The target is the Pcc1-like subunit of the KEOPS complex from Candidatus Bathyarchaeota archaeon, possibly a single domain of it: MVILMVKAEAKITIPFNSSTTLRAVAKAISIDDKNQPSRKASVKTKVEKRTLKVTIKADDIPSLRATFNSHLRLILACMGVIENLKSLR

The starting binder is a nanobody, its residues counted sequentially from the first: EVQLVESGGGLVQAGDSLRLSCTASGRTSSALITAWFRQAPGKEREFVSVIEWGTGRTDYADSVRGRFSISADSAKNTVYLQMNSLKPEDTAVYYCAVFFWEYGEESGIFEFTLHWGQGTQVTVSS

Structure prediction before any mutation:
Amino acid sequence: MVILMVKAEAKITIPFNSSTTLRAVAKAISIDDKNQPSRKASVKTKVEKRTLKVTIKADDIPSLRATFNSHLRLILACMGVIENLKSLR
Amino acid sequence: EVQLVESGGGLVQAGDSLRLSCTASGRTSSALITAWFRQAPGKEREFVSVIEWGTGRTDYADSVRGRFSISADSAKNTVYLQMNSLKPEDTAVYYCAVFFWEYGEESGIFEFTLHWGQGTQVTVSS
């Protein structure tokens, strides 16, 4: 059986009013990325002009969704939102 | 381009109510999350409330829980924040933040973008 590799990509863009908050979130995401080995996805995080940009590339849609959800949850937690949203399951 | 307009702010007395609105307009997009934040003079912007469009799930900061209520009207692309039993400590500029997504048919890329409104002033006198 031939397995067809399907690449999928998502970009997350979040502008911040505070450079301090932006740097704290970006640092937290960077540390988390280094501690979670990529299986079927890669993540690139950039800070540009008070904007957090996260690019996710994955082998398939389920992998993209899982990686997107984990990063979105981390970003929202750092912004104080998801701590009160205990389950997005 | 996506544009957000907050409205409903004003000057009220302690104990009064206000209802804020956040209306989205612009290009094709789908809202995932709308959140309200506020920023008092000399303080950092803080989370107030959030609603998830698909599920209708809501949450609130402890300081406003039981007094504020968030709701959405998908037909009008509008999210409301009902603020009851207002206190002087609620005085702030209130911002809506809306997380949208778009799919680029030619690029094949999903784009998820958070947009901030310009804010509406709420002042609660004692």
């Amino acid at each position: 059986m031939v397995i067809l590799m399907v690449k999928a990509e998502a970009k997350i863009t979040i502008p911040f009013n505070s450079s301090t908050t932006l740097r704290a979130v970006a640092k937290a995401i960077s540390i988390d990325d280094k501690n979670q080995p990529s299986r079927k996805a890669s993540v690139k995080t950039k800070v540009e002009k008070r904007t957090l940009k996260v690019t996710i590339k994955a082998d398939d849609i389920p992998s993209l969704r899982a990686t997107f959800n984990s990063h979105l949850r981390l970003i929202l937690a750092c912004m104080g939102v998801i701590e009160n949203l205990k389950s997005l399951r | 381009e996506v544009q957000l307009v907050e409205s409903g702010g004003g000057l009220v007395q302690a104990g009064d109510s206000l209802r804020l609105s956040c209306t989205a307009s612009g290009r094709t997009s789908s809202a995932l999350i709308t959140a309200w934040f506020r920023q008092a003079p000399g303080k950092e912007r803080e989370f107030v409330s959030v609603i998830e469009w698909g599920t209708g799930r809501t949450d609130y900061a402890d300081s406003v829980r039981g007094r504020f209520s968030i709701s959405a009207d998908s037909a009008k692309n509008t999210v409301y924040l009902q603020m009851n039993s207002l206190k002087p400590e609620d005085t702030a500029v209130y911002y809506c933040a809306v997380f949208f997504w778009e799919y680029g048919e030619e690029s094949g890329i999903f784009e998820f973008t958070l947009h901030w409104g310009q804010g509406t002033q709420v002042t609660v006198s004692s």

Every structure and outcome described here is computed, not measured: each is a structural model's likely but unverified prediction.

The first round makes four swaps in the binder: serine in place of Arg57, asparagine in place of Gly108, threonine in place of Ile109 and aspartate in place of Glu111. Arg57, in CDR2, lightly touches the target's Ser87. The other three are in CDR3, where Gly108 grazes target Glu9, Ile109 lies against Glu9 and Lys11, and Glu111 sits near Lys11. Predicted binding is greatly improved, and all four swaps carry forward. The side chain of Asn108 now hydrogen-bonds to the backbone of target Lys7, while Thr109 keeps its predecessor's contacts. The binder also shifts, bringing its Ile33 and Glu52 onto target Leu85. Asparagine offers a polar group that glycine lacks, which may help, but the gain belongs to the four swaps together.

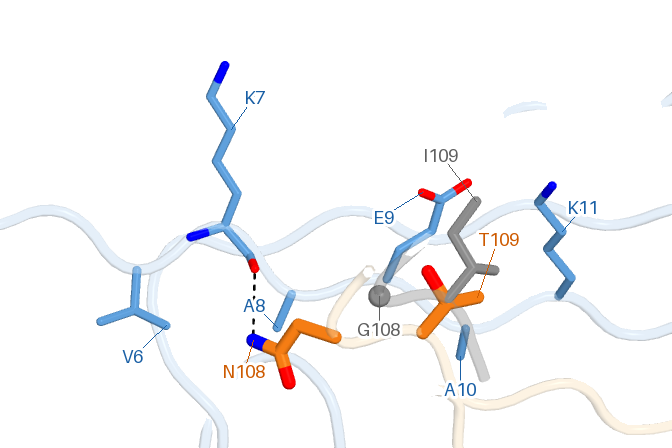
Close-up of threonine in place of Ile109 and asparagine in place of Gly108, with old side chains gray, new ones orange and the target's Val6, Lys7, Ala8, Glu9, Ala10 and Lys11 blue. In every panel, a dashed line is a polar contact in that particular model; some don't hold up in repeat predictions, and the text doesn't count them.

Round two tries phenylalanine in place of Val50, asparagine in place of Thr55, lysine in place of Thr109 and histidine in place of Thr113. In the working design, Val50 nestles among the target's Val81, Ile82 and Leu85, Thr55 rests on Lys86, Thr109 on Glu9 and Lys11, and Thr113 on Thr13. The combination is predicted to impair binding severely, so the working design stands. The model cannot place the variant with confidence, leaving no new contacts to read. One plausible factor is size, since all but the asparagine are much bulkier than what they replace.

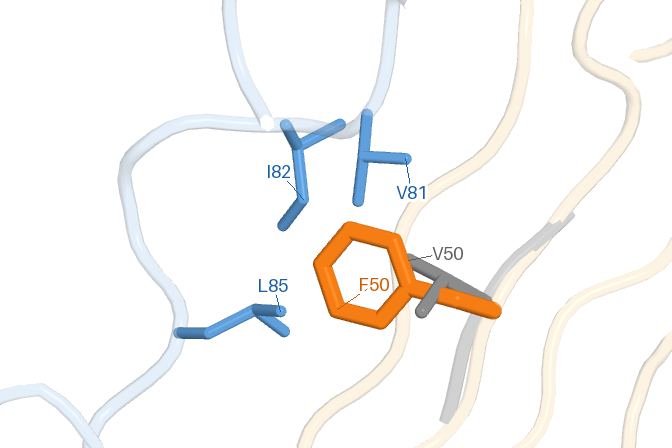
Close-up of phenylalanine in place of Val50, laid onto the earlier design's pose, with the target's Val81, Ile82 and Leu85.

The third round combines aspartate in place of Glu52, lysine in place of Thr58, lysine in place of Asp111 and isoleucine in place of Leu114. Glu52 is the busiest of these: it lies against target Leu85 and Ser87 and hydrogen-bonds to Ser87 and to the backbone of Lys86 and Ser87. Leu114 lies on Ile14 and shares backbone hydrogen bonds with Thr13. Asp111 only grazes Lys11, and Thr58 has no lasting contact. The variant scores far below the working design, which is kept. No reliable placement emerges. Aspartate keeps the charge of glutamate but is shorter, so it may not reach the same partners; the other swaps could matter as much.

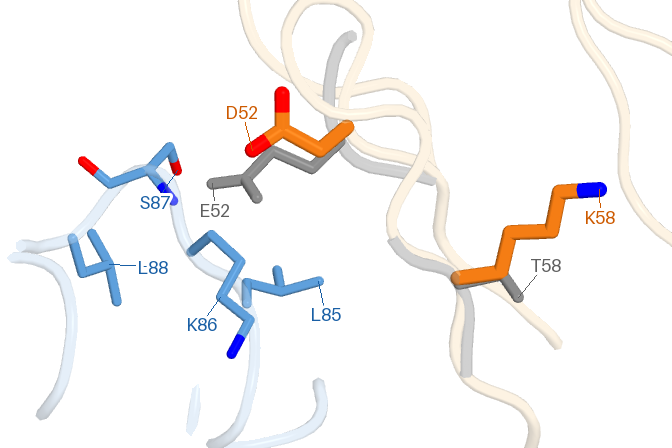
Close-up of aspartate in place of Glu52 and lysine in place of Thr58, laid onto the earlier design's pose, with the target's Leu85, Lys86, Ser87 and Leu88.

Round four brings methionine in place of Ile33, serine in place of Glu52, isoleucine in place of Phe99 and aspartate in place of Asn108. Ile33 meets target Leu85, Glu52 holds the hydrogen bonds just described, Phe99 lies over Ile12, Ile14 and Leu72, and Asn108 bonds to the backbone of Lys7 and rests on Ala8. This set is predicted to be strongly deleterious and is dropped. The binding pose becomes uncertain. Serine is too short to replace glutamate's reach, a possible contributor that this bundle cannot isolate.

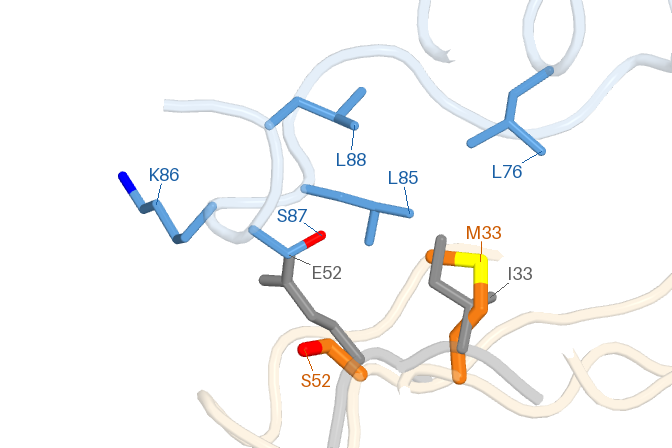
Close-up of serine in place of Glu52 and methionine in place of Ile33, laid onto the earlier design's pose, with the target's Leu76, Leu85, Lys86, Ser87 and Leu88.

In round five, tyrosine takes the place of Ser57 and asparagine the place of Thr109. Ser57 lightly meets the target's Leu85 and Lys86; Thr109 lies against Glu9 and Lys11. The pair is predicted to bind much more weakly, and the working design does not change. The model offers no dependable arrangement for it. Tyrosine is far larger than serine and may crowd this edge, though the swap at 109 could share the blame.

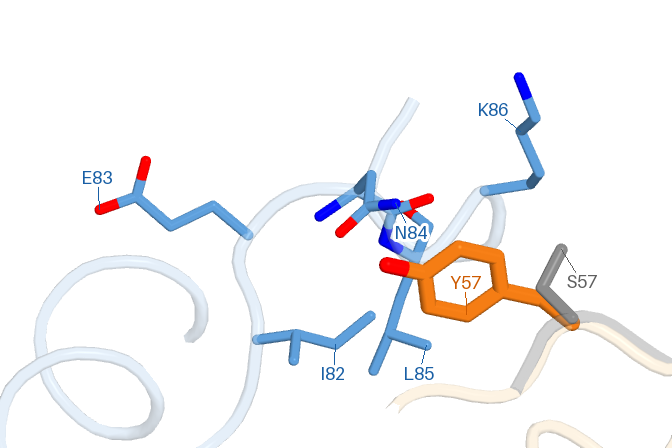
Close-up of tyrosine in place of Ser57, laid onto the earlier design's pose, with the target's Ile82, Glu83, Asn84, Leu85 and Lys86.

Round six is a single swap, tyrosine in place of Asn108, the residue whose side chain bonds to the backbone of target Lys7 and whose own backbone pairs with Glu9. Predicted binding is sharply reduced, and asparagine stays. Here the pose is readable: Tyr108 lies on Val6 and Ala8 and keeps the backbone pairing, but the bond to Lys7 is gone. Binder Ile33 and Glu52 also lose their contacts with Leu85. Losing the polar side-chain contact is the likeliest local cause.

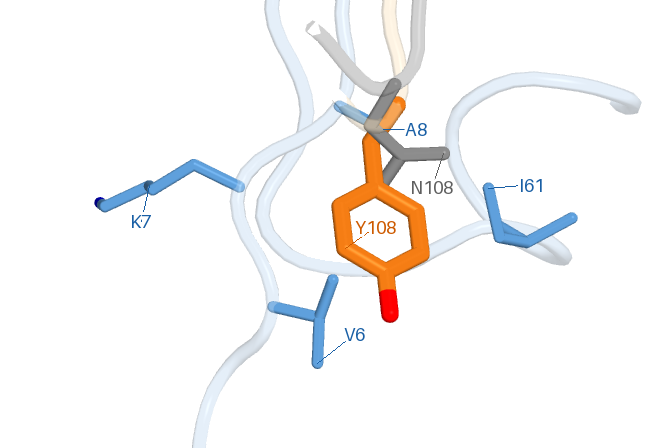
Close-up of tyrosine in place of Asn108, with the target's Val6, Lys7, Ala8 and Ile61.

The seventh round puts lysine in place of Asp59, a CDR2 residue lying against target Ile82. The variant scores below the working design, by a plain rather than a large margin, and is not adopted. Lys59 leaves Ile82 and only brushes Val81, while binder Ile33 and Glu52 again come away from Leu85. Reversing the charge here probably disturbs the local fit.

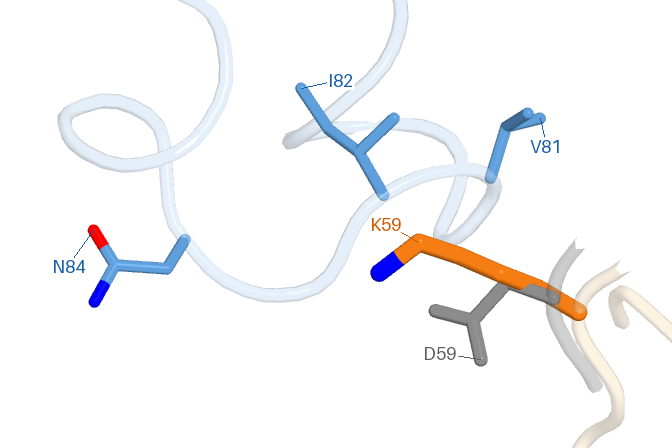
Close-up of lysine in place of Asp59, with the target's Val81, Ile82 and Asn84.

Round eight tests phenylalanine in place of Thr113, which sits against the target's Thr13. The swap is predicted to be strongly deleterious, and threonine is retained. No trustworthy pose results. A large aromatic ring probably does not fit where a small side chain meets Thr13.

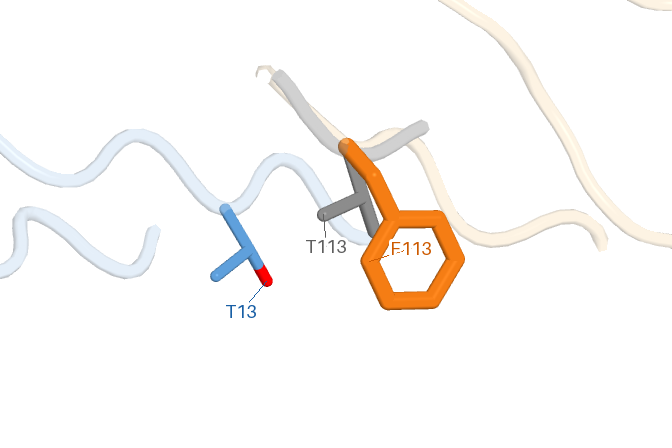
Close-up of phenylalanine in place of Thr113, laid onto the earlier design's pose, with the target's Thr13.

Round nine places aspartate in place of Thr58, a CDR2 residue with no lasting contact with the target. Predicted binding falls far below that of the working design, which remains as it was. The model loses confidence in the pose, and the contacts do not explain why; the added negative charge is one possibility.

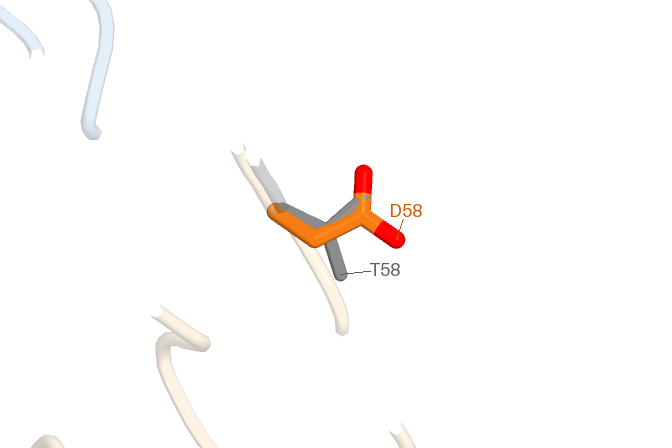
Close-up of aspartate in place of Thr58, laid onto the earlier design's pose, with no target residue near enough to be drawn.

Round ten joins arginine in place of Leu32, histidine in place of Ile33, isoleucine in place of Val50 and phenylalanine in place of Leu114. Leu32 grazes target Leu72 and Ser87, Ile33 meets Leu85, Val50 touches Val81, Ile82 and Leu85, and Leu114 covers Ile14. Together the swaps are predicted to impair binding badly, and none is kept. The complex has no clear predicted arrangement. Placing a charged arginine and a polar histidine near greasy target residues may be costly, but the four effects cannot be separated.

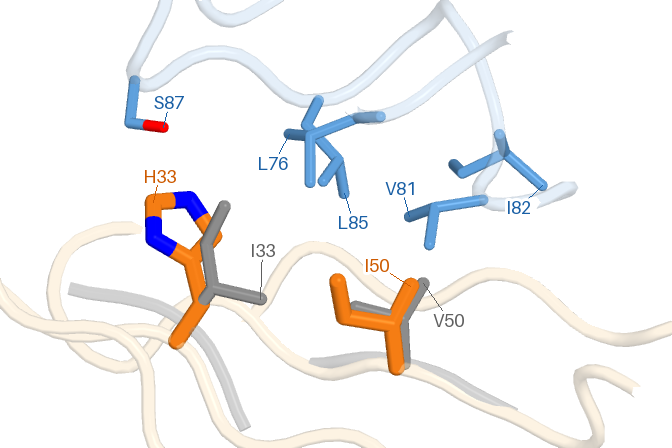
Close-up of histidine in place of Ile33 and isoleucine in place of Val50, laid onto the earlier design's pose, with the target's Leu76, Val81, Ile82, Leu85 and Ser87.

Round eleven isolates histidine in place of Thr109, which lies against the target's Glu9 and Lys11. The variant is predicted to bind much more weakly, so threonine remains. Its pose is too uncertain to show what the histidine touches. The bulkier ring may simply not fit between these neighbors.

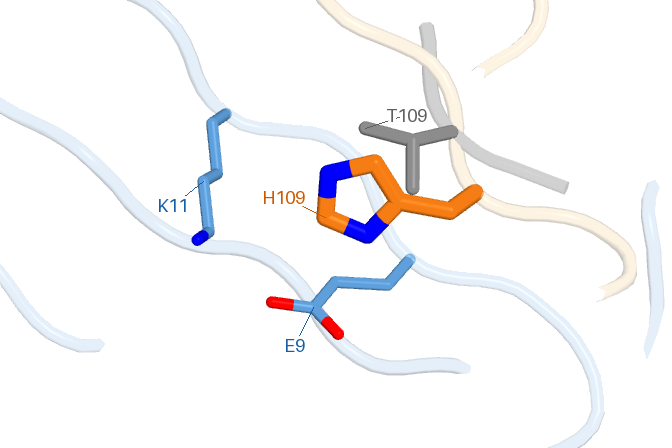
Close-up of histidine in place of Thr109, with the target's Glu9 and Lys11.

Round twelve pairs arginine in place of Phe99 with aspartate in place of Leu114. Phe99 covers target Ile12, Ile14 and Leu72; Leu114 also lies on Ile14, with its backbone bonded to Thr13. The result scores far below the working design, and both original residues stay. The model finds no convincing pose. Two charged side chains facing a hydrophobic patch are a likely reason, though which one matters more is unknown.

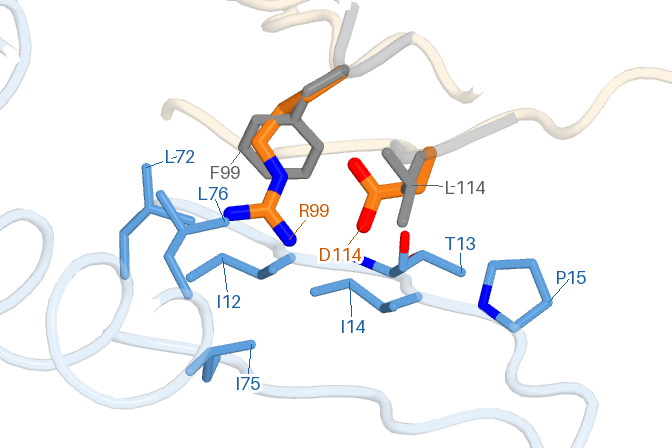
Close-up of arginine in place of Phe99 and aspartate in place of Leu114, laid onto the earlier design's pose, with the target's Ile12, Thr13, Ile14, Pro15, Leu72, Ile75 and Leu76.

Round thirteen sets threonine in place of Ile33 and isoleucine in place of Thr113. Ile33 meets target Leu85, and Thr113 meets Thr13. Predicted binding is heavily reduced, leaving the working design intact. Once more the placement is unreliable. Each swap mismatches its surroundings in polarity, a tentative explanation that cannot be assigned to either one.

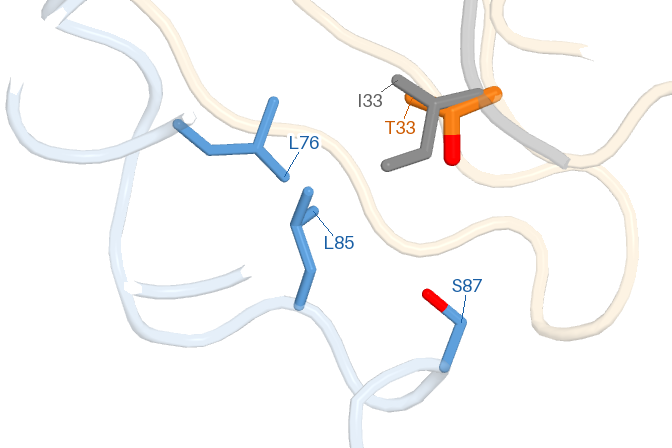
Close-up of threonine in place of Ile33, laid onto the earlier design's pose, with the target's Leu76, Leu85 and Ser87.

Round fourteen returns to Phe99 alone, placing leucine there. The phenylalanine spans the target's Ile12, Ile14 and Leu72. This swap is predicted to improve binding, and leucine joins the working design. Curiously, Leu99 touches only Leu72, and the binder also gives up Ile33's contact with Leu85 and hydrogen bonds from Glu44 and Glu52. The contacts therefore do not explain the gain; a smaller hydrophobic side chain may ease the fit.

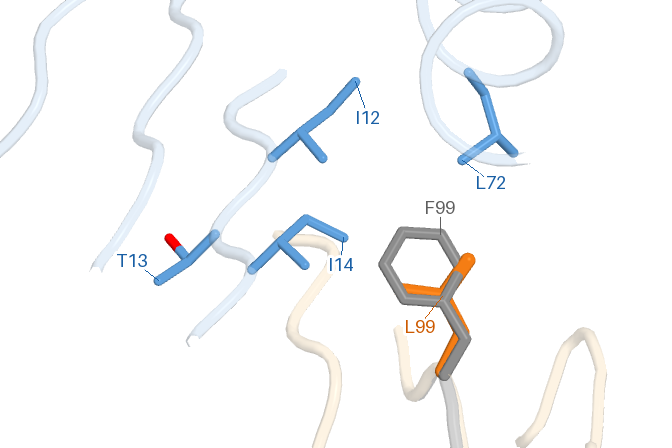
Close-up of leucine in place of Phe99, with the target's Ile12, Thr13, Ile14 and Leu72.

Round fifteen introduces tyrosine in place of Leu32, in CDR1, and serine in place of Thr55, in CDR2. Leu32 grazes target Leu72, and Thr55 grazes Ser87. The pair is predicted to bind more tightly than the working design and replaces it. Tyr32 now lies against Phe68, Leu72, Ser87 and Leu88 and hydrogen-bonds to Ser87, whereas Ser55 has no lasting contact. Tyrosine's mix of aromatic and polar character suits these neighbors, making it the likelier contributor, though the swaps are not tested apart.

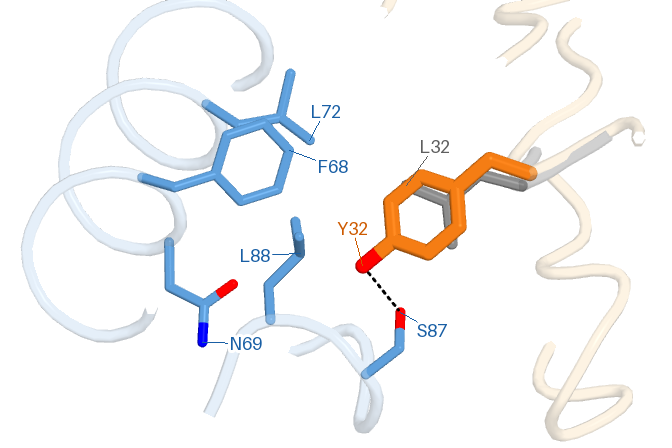
Close-up of tyrosine in place of Leu32, with the target's Phe68, Asn69, Leu72, Ser87 and Leu88.

Round sixteen restores phenylalanine in place of Leu99 and adds arginine in place of Glu105, leucine in place of Asn108 and isoleucine in place of Thr113. Leu99 touches target Leu72, Asn108 bonds to the Lys7 backbone, Thr113 meets Thr13, and Glu105 touches nothing steadily. The set is predicted to be strongly deleterious and is set aside. Phe99 regains Ile12, and Ile113 still meets Thr13, but Leu108 keeps only Ala8 and the backbone pairing with Glu9. The lost side-chain bond to Lys7 is a plausible cause, as tyrosine at 108 loses it too.

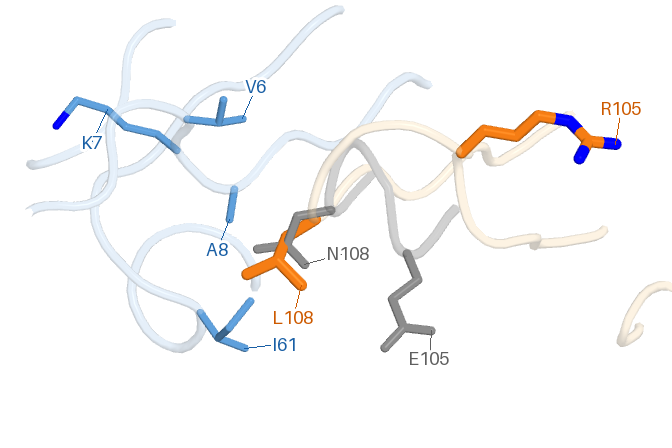
Close-up of leucine in place of Asn108 and arginine in place of Glu105, with the target's Val6, Lys7, Ala8 and Ile61.

Round seventeen places tyrosine in place of Gly104 and glycine in place of Glu106, both in a stretch of CDR3 without steady target contact. Predicted binding is essentially unchanged, and the working design is kept. Neither new residue reaches the target. Glu52 loses contacts with Leu85 and Ser87, yet the outcome barely moves, perhaps because the swapped positions lie off the interface.

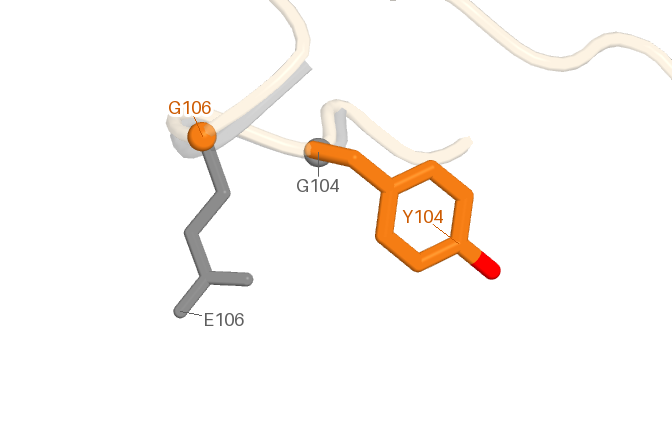
Close-up of tyrosine in place of Gly104 and glycine in place of Glu106, with no target residue near enough to be drawn.

Round eighteen gathers glutamine in place of Glu52, isoleucine in place of Asp59, glutamine in place of Asn108 and tryptophan in place of Phe112. Glu52 bonds to target Ser87, Asp59 lies on Ile82, Asn108 bonds to the Lys7 backbone, and Phe112 rests on Phe68 while its backbone pairs with Lys11 and Thr13. The combination is predicted to impair binding greatly, and it is rejected. No firm pose remains. Removing two negative charges and enlarging Phe112 may all contribute.

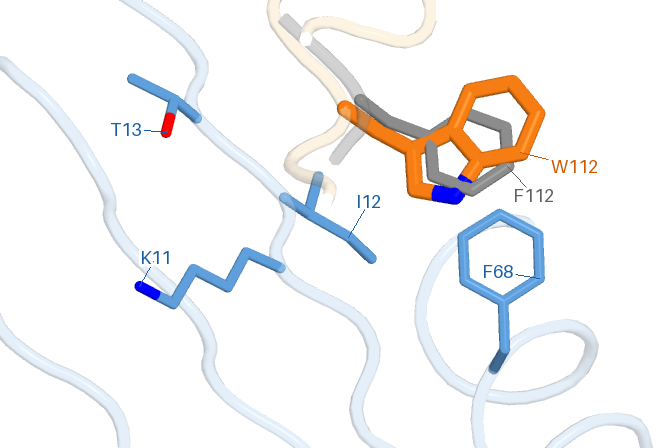
Close-up of tryptophan in place of Phe112, laid onto the earlier design's pose, with the target's Lys11, Ile12, Thr13 and Phe68.

Round nineteen applies arginine in place of Ser55, valine in place of Ser57, leucine in place of Phe112 and phenylalanine in place of Leu114. Ser55 has no steady contact, Ser57 grazes target Leu85 and Lys86, Phe112 rests on Phe68, and Leu114 covers Ile14. The variant scores far below the working design, which stands. Its pose cannot be trusted. Exchanging the sizes of the side chains at 112 and 114 may upset their fit, but the bundle hides each share.

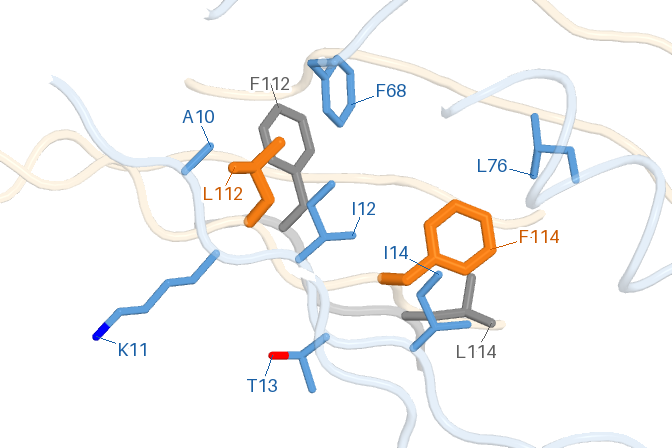
Close-up of leucine in place of Phe112 and phenylalanine in place of Leu114, with the target's Ala10, Lys11, Ile12, Thr13, Ile14, Phe68 and Leu76.

The best design overall is the one adopted in round fifteen, predicted to bind far more tightly than the start: EVQLVESGGGLVQAGDSLRLSCTASGRTSSAYITAWFRQAPGKEREFVSVIEWGSGSTDYADSVRGRFSISADSAKNTVYLQMNSLKPEDTAVYYCAVLFWEYGEESNTFDFTLHWGQGTQVTVSS

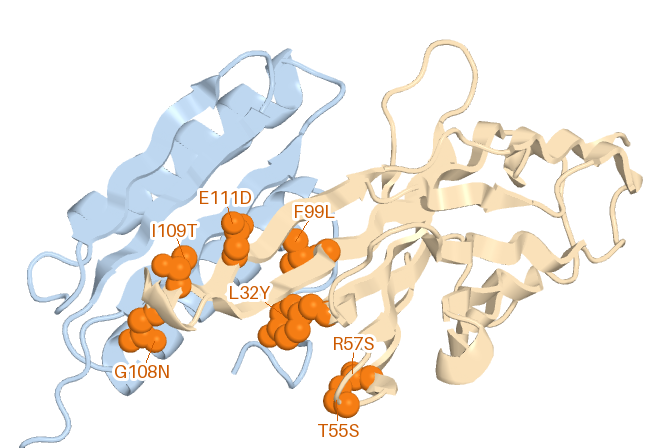
The whole final complex, with the target pale blue, the binder pale orange and the side chains that differ from the start shown as orange spheres.

For this target, the predictions favor a CDR3 strand that pairs its backbone with the target's strand from Glu9 to Thr13, through binder residues 108, 110, 112 and 114. Position 108 wants asparagine, whose side chain also reaches the Lys7 backbone; tyrosine alone there is predicted to be costly. Positions 109 and 113 favor threonine, and large rings are best avoided at both. Phe112 and Leu114 look worth keeping against Phe68 and Ile14, although their replacements are only tested in bundles. At 99, leucine is favored over phenylalanine, while arginine fares badly in company with another swap.

Around the target's Leu72, Leu85 and Ser87, the predictions favor tyrosine at 32, hydrophobic residues at 33 and 50, and glutamate at 52, though the evidence for each comes from combined swaps. Asp59 is preferred to lysine, and Thr58 to aspartate, even without a contact to explain the latter. Positions 104 and 106 appear tolerant. Overall, the safest course is to preserve the strand pairing, keep charge away from the hydrophobic patches, and avoid bulk where small side chains meet the target.